Scientist: The target is the bulb-type lectin domain of CES101, a G-type lectin S-receptor-like serine/threonine-protein kinase from Arabidopsis thaliana: TDTLLQGQYLKDGQELVSAFNIFKLKFFNFENSSNWYLGIWYNNFYLSGAVWIANRNNPVLGRSGSLTVDSLGRLRILRGASSLLELSSTETTGNTTLKLLDSGNLQLQEMDSDGSMKRTL

The starting antibody Fv is: VH: QVQLQQWGAGLLKPSETLSLTCAVYGGSLSGFLDSWIRQPPGKGLEWIGEILNGGGSNYNPSLKSRVTMSVDTSKNQFSLKVSSVTAADTAVYFCARFDLRTMTSIVWGKGTTVTVSS VL: QSVLTQPPSASGTPGQRVSISCSGSSSNLGGAGVWWYQQLPGTAPKLLIFANNKRPSGVPDRFSGSKSGTSASLAISGLRSEDEADYYCAAYDILELARVFGTGTKVTVL

Here is the predicted structure of the unmutated complex.
Amino acid sequence: TDTLLQGQYLKDGQELVSAFNIFKLKFFNFENSSNWYLGIWYNNFYLSGAVWIANRNNPVLGRSGSLTVDSLGRLRILRGASSLLELSSTETTGNTTLKLLDSGNLQLQEMDSDGSMKRTL
Amino acid sequence: QVQLQQWGAGLLKPSETLSLTCAVYGGSLSGFLDSWIRQPPGKGLEWIGEILNGGGSNYNPSLKSRVTMSVDTSKNQFSLKVSSVTAADTAVYFCARFDLRTMTSIVWGKGTTVTVSS
Amino acid sequence: QSVLTQPPSASGTPGQRVSISCSGSSSNLGGAGVWWYQQLPGTAPKLLIFANNKRPSGVPDRFSGSKSGTSASLAISGLRSEDEADYYCAAYDILELARVFGTGTKVTVL
């Protein structure tokens, strides 16, 4: 799936995958390291490479990391139950979803009541 | 079969701008990653950068202040510019395309020799 | 600036096994894995090994790869005269968001 709905969690070991399977969003670590990072990677056997790392300077220690859109529509990386890093600067009043695009962009969208996109944040 | 043809000026003077173009024949029309790699005479390969169709670019940190890449989707072509060249930019320049949708291996051009006079 | 280090040369006689080392760092070999390319004289590089130890279709199984930590190795068993070429390891450096090639190894078949 390419979408994280408000109140859902993307946990260690889970992925978002863009619509045409070009990119994946996942937590990863360096071999034998306890430092974990959230990144957008090419989704391909023949090509490895990250195009973005969310928490370059704020690694999650161990496998307790998660990504969520909270009740105020804020995109956050958590360590266990605690907020580690806020990735968005605006709050929303509507339904807010996170979508991974085939361009490699990670887009936070506020949705109308009929499920259509209201605006891009 | 996907084939790449590349061209551009082969002899430059210092301070000029290197400009190379690569045309792609066959293959997918979208969802590709285009790259430039160079090889100075008698030396190894150096990645210059890559550009995603419909996305962004990443460049070799040691070159990025002088490098731009672009894609012309209507012609199925991509280009490299390197500004302010010196003799250190003398190399064979390869273009390459990776098709992200078909999970096929990378396809390389045959190379273009660029010489910057000293 | 990331660098992958390889021996400049290696040699063997037909039928022997030749190994090429590749040394990097935690942010490249330690994170994203290793790729290997073969470059025959006067030609563009050809992908030989991807994702540490996997072979594309058409690459003989006498080519094999391995990686441990920040070190990787390419092995050529049953060495043949057509294996005389330059070999490059490659990796993605996750901190620099950049691709890096090894210094290259010229394999000579004696």

Colleague: All structures and effects on binding here are computed, not measured, with each verdict reflecting how a structure predictor scores the interface.

Scientist: Numbering each chain sequentially, with H: and L: for the heavy and light chains and no prefix for the target, what does L:G33K in CDR-L1 do?

Colleague: It is inferior by the score, so the starting design remains the template, our running best. The glycine has no stable contact, whereas lysine rests against Tyr46 and makes a backbone hydrogen bond to Ser48. However, H:Phe98 loses Tyr46 and H:Leu33 loses Leu47, which may outweigh the gains.

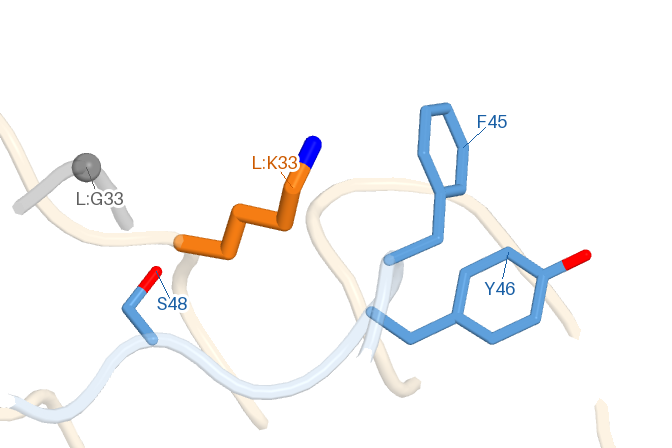
L:G33K near Phe45, Tyr46 and Ser48, with the old residue gray, the new one orange and target residues blue. Here and below, any dashes link polar atoms that lie close in one sampled model; the text follows the consensus of the predictions, so the two can differ.

Scientist: What about L:S27Y in CDR-L1 with L:Y92T and L:L97Y in CDR-L3?

Colleague: That trial is slightly inferior by the score and is dropped. L:Tyr27 reaches Phe30, and L:Tyr97 turns a marginal contact into packing against Val51 and Trp52. The smaller L:Thr92 gives up Ala50 and hydrogen-bonds to the Ser48 backbone instead, while H:Leu33 loses Tyr42 and Leu47. No single substitution can be blamed.

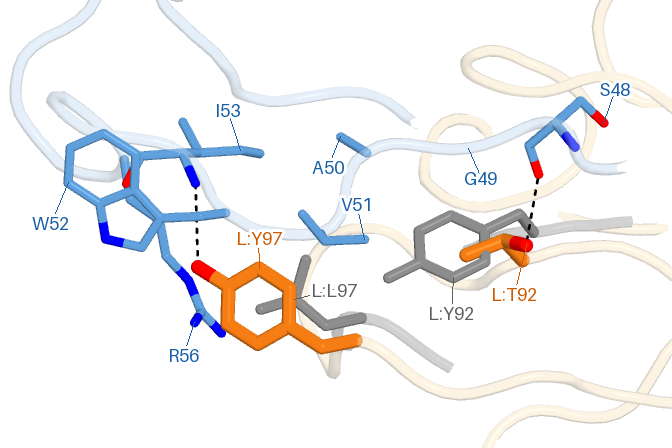
L:L97Y and L:Y92T with target residues Ser48 to Ile53 and Arg56.

Scientist: And H:N53H in CDR-H2 with L:K54Q in CDR-L2?

Colleague: By the score, the pair is inferior, and the template stands. Neither position holds the target before or after, so the effect may be indirect. CDR-H3 gains backbone hydrogen bonds to Asn44, but H:Phe98 and H:Ser105 both lose Tyr46.

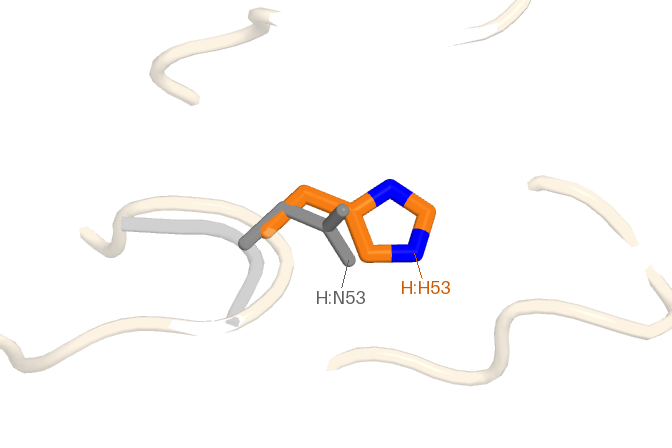
H:N53H, with no target residue close enough to draw.

Scientist: How do H:L52N, H:R101L and L:R99W fare together?

Colleague: They are far inferior by the score and are discarded. In the template, H:Leu52 meets Phe23 and Ser103, H:Arg101 lies against Phe20, and L:Arg99 touches Leu47 while hydrogen-bonding to the Ser48 backbone. The variant cannot be placed reliably on the target, so its contacts offer no explanation.

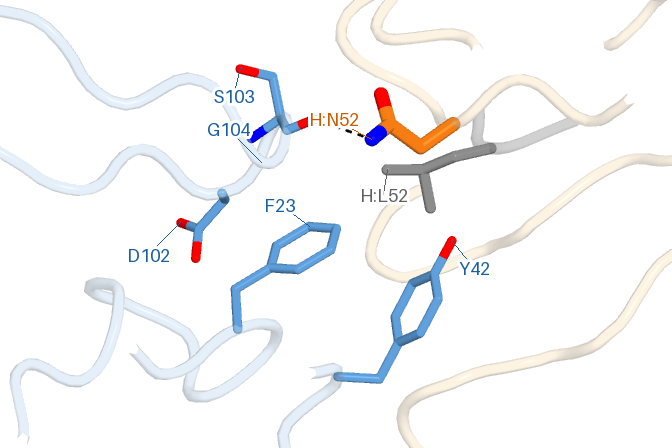
H:L52N with Phe23, Tyr42 and Ser103 of the target.

Scientist: What happens with H:M103P in CDR-H3?

Colleague: It is slightly superior by the score and becomes the template. Methionine touches Asn44, whereas proline sits against Phe45 and Tyr46. Its compact ring plausibly suits those aromatic faces and may stiffen the loop, although H:Ser105 and L:Trp35 stop packing against Tyr46.

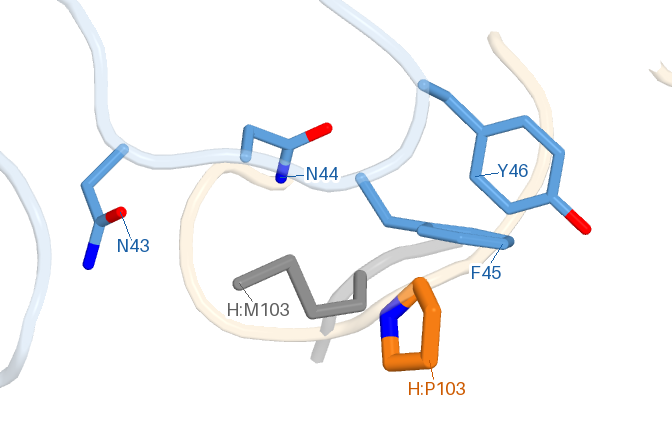
H:M103P beside Asn44, Phe45 and Tyr46.

Scientist: What comes of H:G56N in CDR-H2 with L:Y92F?

Colleague: The score rates this slightly superior, and both carry forward. H:Asn56 grazes Val51 and Ser103 to Asn105, where glycine has no lasting contact. L:Phe92 keeps the packing against Gly49 and Ala50 but lacks tyrosine's hydrogen bond to the Ala50 backbone. That bond seems dispensable, though either substitution could supply the gain.

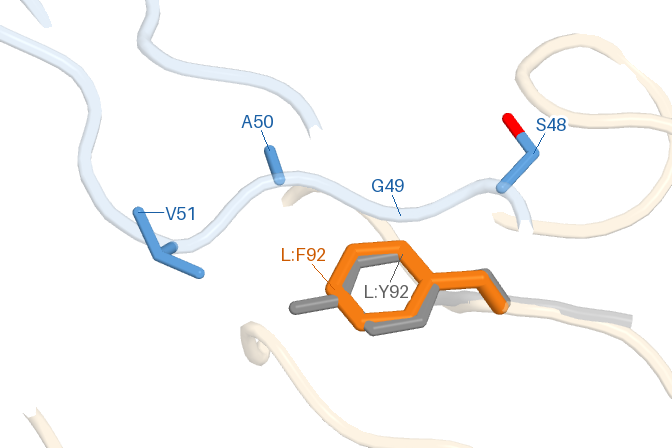
L:Y92F beside Ser48, Gly49, Ala50 and Val51.

Scientist: Suppose this template receives H:N53H, L:G33K and L:K54Q together.

Colleague: The result is inferior by the score, and none is kept. L:Gln54 now reaches Phe45, L:Lys33 only brushes Phae45 and Ser48, and H:His53 still has no partner. Meanwhile H:Leu100 loses Ile22, H:Arg101 loses Phe20 and L:Ala32 loses Trp41. That forfeited hydrophobic packing may be the cost.

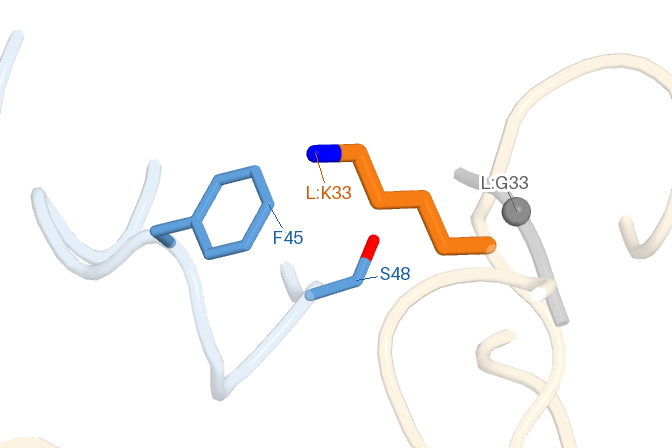
L:G33K with Phe45 and Ser48.

Scientist: What about L:F92Q, L:I94V and L:L95M, all in CDR-L3?

Colleague: This set is superior by the score and gives the new template. L:Gln92 restores the hydrogen bond to the Ala50 backbone. L:Val94, though smaller, still meets Phe28, Phe30 and Trp41. L:Met95 keeps leucine's Phe30 contact and backbone hydrogen bond to Arg56, and its flexible side chain also lies against that arginine. The loop may fit more closely, but the credit belongs to the set.

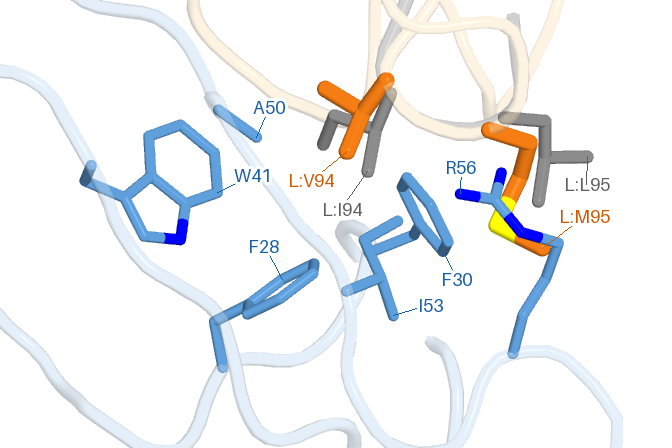
L:I94V and L:L95M among Phe28, Phe30, Trp41 and Arg56.

Scientist: How does the trial of L:A32F, L:F50W and L:M95D turn out?

Colleague: Far inferior by the score, so the template stays. In CDR-L1, L:Phe32 spreads beyond alanine's Trp41 contact onto Phe28 and Phe30. In the framework, L:Trp50 keeps Tyr46 but loses Phe45. L:Asp95 trades methionine's packing and backbone bond for a salt bridge with Arg56. Elsewhere, H:Phe98 loses Tyr46, and backbone bonds to Asn44 and Glu31 disappear. The added bulk may shift the binder, or the charge may suit the Phe30 surroundings poorly.

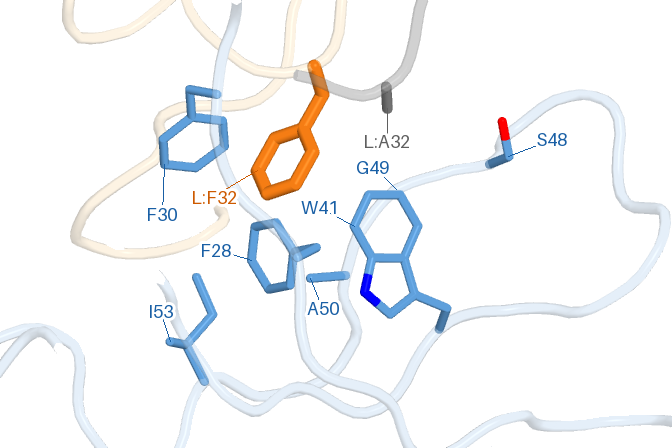
L:A32F with Phe28, Phe30, Trp41, Gly49 and Ala50.

Scientist: And H:G31F in CDR-H1 with H:L52N and L:A51G?

Colleague: Slightly superior by the score, and all three join the template. H:Phe31 covers Phe20, Ile22 and Asp102, which glycine leaves untouched. H:Asn52 gives up Phe23 but adds a hydrogen bond to Tyr42, while position L:51 has no regular contact either way. Filling a hydrophobic patch and pairing a polar group could both help. Evidently H:L52N, part of a far inferior set earlier, is tolerated in this company.

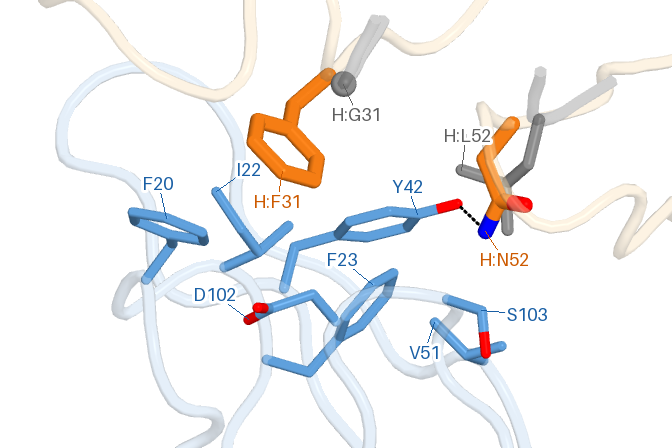
H:L52N and H:G31F with Phe20, Ile22, Phe23, Tyr42 and Asp102.

Scientist: What does L:A32T do alone?

Colleague: It is about level by the score and is not adopted. Threonine keeps alanine's contact with Trp41 and loses Ser48. There appears to be room for it, but its hydroxyl finds no target partner.

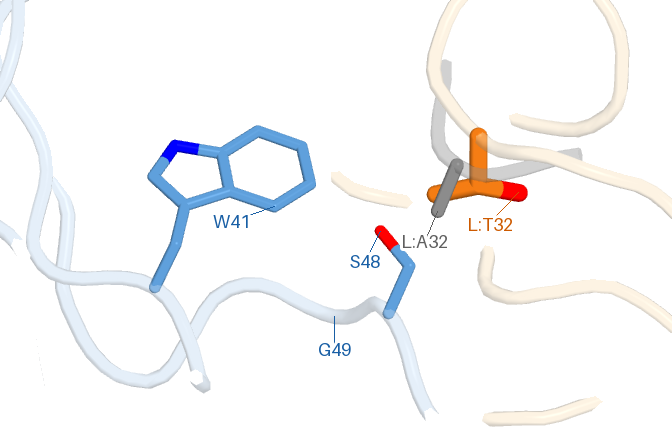
L:A32T beside Trp41, Ser48 and Gly49.

Scientist: And L:S26M, in the same loop?

Colleague: The score is essentially unchanged, so the template holds. Serine only skims Phe30, while methionine settles against Phe30 and Glu31. Losses elsewhere, including the packing of L:Met95 against Arg56 and H:Arg101 against Phe20, may cancel that gain.

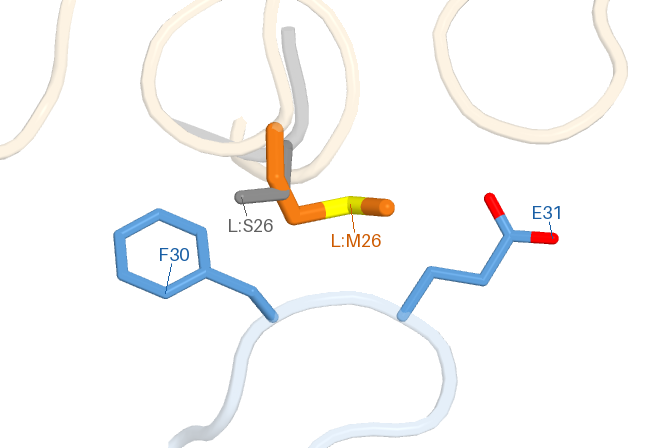
L:S26M beside Phe30 and Glu31.

Scientist: What if L:A32T is paired with L:Q92F?

Colleague: They roughly tie with the template by the score, and neither is retained. L:Thr32 again keeps only Trp41. L:Phe92 exchanges the hydrogen bond to Ala50 for packing against it, and CDR-H2 loses bonds to the Asp102 and Ser103 backbones. Since L:A32T alone is also level, glutamine and phenylalanine seem nearly interchangeable here.

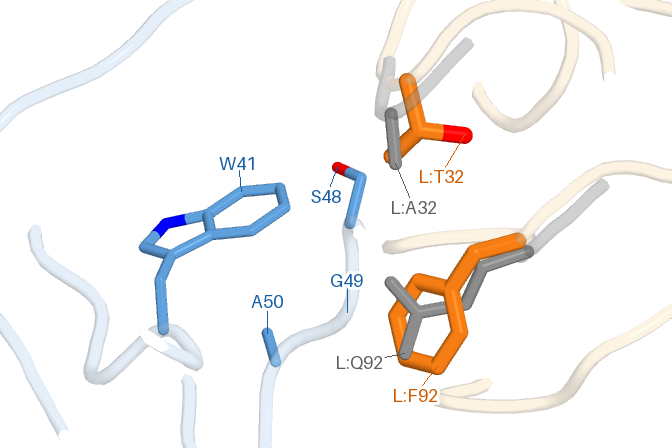
L:Q92F and L:A32T with Trp41, Ser48, Gly49 and Ala50.

Scientist: How about H:D34W in CDR-H1 with H:T104D in CDR-H3?

Colleague: That trial is comparable by the score, leaving the template in place. Neither residue at H:34 engages the target. H:Asp104 firms up threonine's glancing contact with Tyr46, but H:Asp99 loses its backbone bond to Asn44, possibly an even trade.

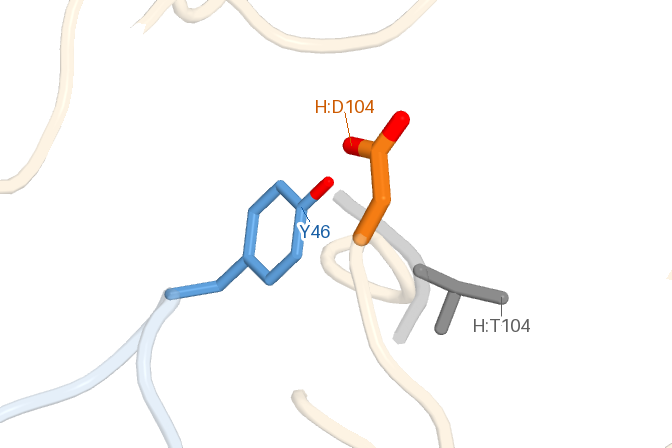
H:T104D beside Tyr46.

Scientist: Which design is best overall?

Colleague: The current template, carrying H:G31F, H:L52N, H:G56N, H:M103P, L:A51G, L:Y92Q, L:I94V and L:L95M. It is far superior to the start by the score, and its predicted interface is confident. Its sequence is: VH: QVQLQQWGAGLLKPSETLSLTCAVYGGSLSFFLDSWIRQPPGKGLEWIGEINNGGNSNYNPSLKSRVTMSVDTSKNQFSLKVSSVTAADTAVYFCARFDLRTPTSIVWGKGTTVTVSS VL: QSVLTQPPSASGTPGQRVSISCSGSSSNLGGAGVWWYQQLPGTAPKLLIFGNNKRPSGVPDRFSGSKSGTSASLAISGLRSEDEADYYCAAQDVMELARVFGTGTKVTVL

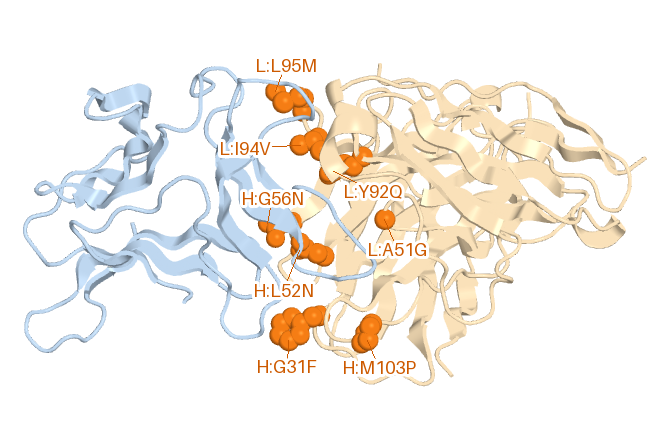
The final complex, with the target pale blue, the binder pale orange and side chains that differ from the start as orange spheres.

Scientist: So what does this target want from a binder?

Colleague: The predictions favor rings and hydrophobic side chains around the target's Phe45, Tyr46 and Leu47 loop, supplied by H:Leu33, H:Phe98, H:Pro103, L:Trp35 and L:Phe50. They also favor covering two other patches: Phe20 and Ile22 with H:Phe31, H:Leu100 and H:Arg101, and Phe28, Phe30 and Trp41 with the nonpolar L:Val94 and L:Met95 plus a small residue at L:32.

Polar contacts in the favored design often address the target's backbone: H:Asn53 to Asp102, H:Asn56 to Ser103, L:Arg99 to Ser48 and L:Gln92 to Ala50, though phenylalanine also serves at L:92. H:Asn52 hydrogen-bonds to Tyr42, and L:Lys67 forms a salt bridge with Glu31.

The predictions disfavor lysine at L:33, the pair H:N53H and L:K54Q, and especially the sets containing H:R101L with L:R99W, or L:A32F with L:F50W and L:M95D, where individual blame is unresolved. Above all, they favor adding contacts without disturbing the packing already in place.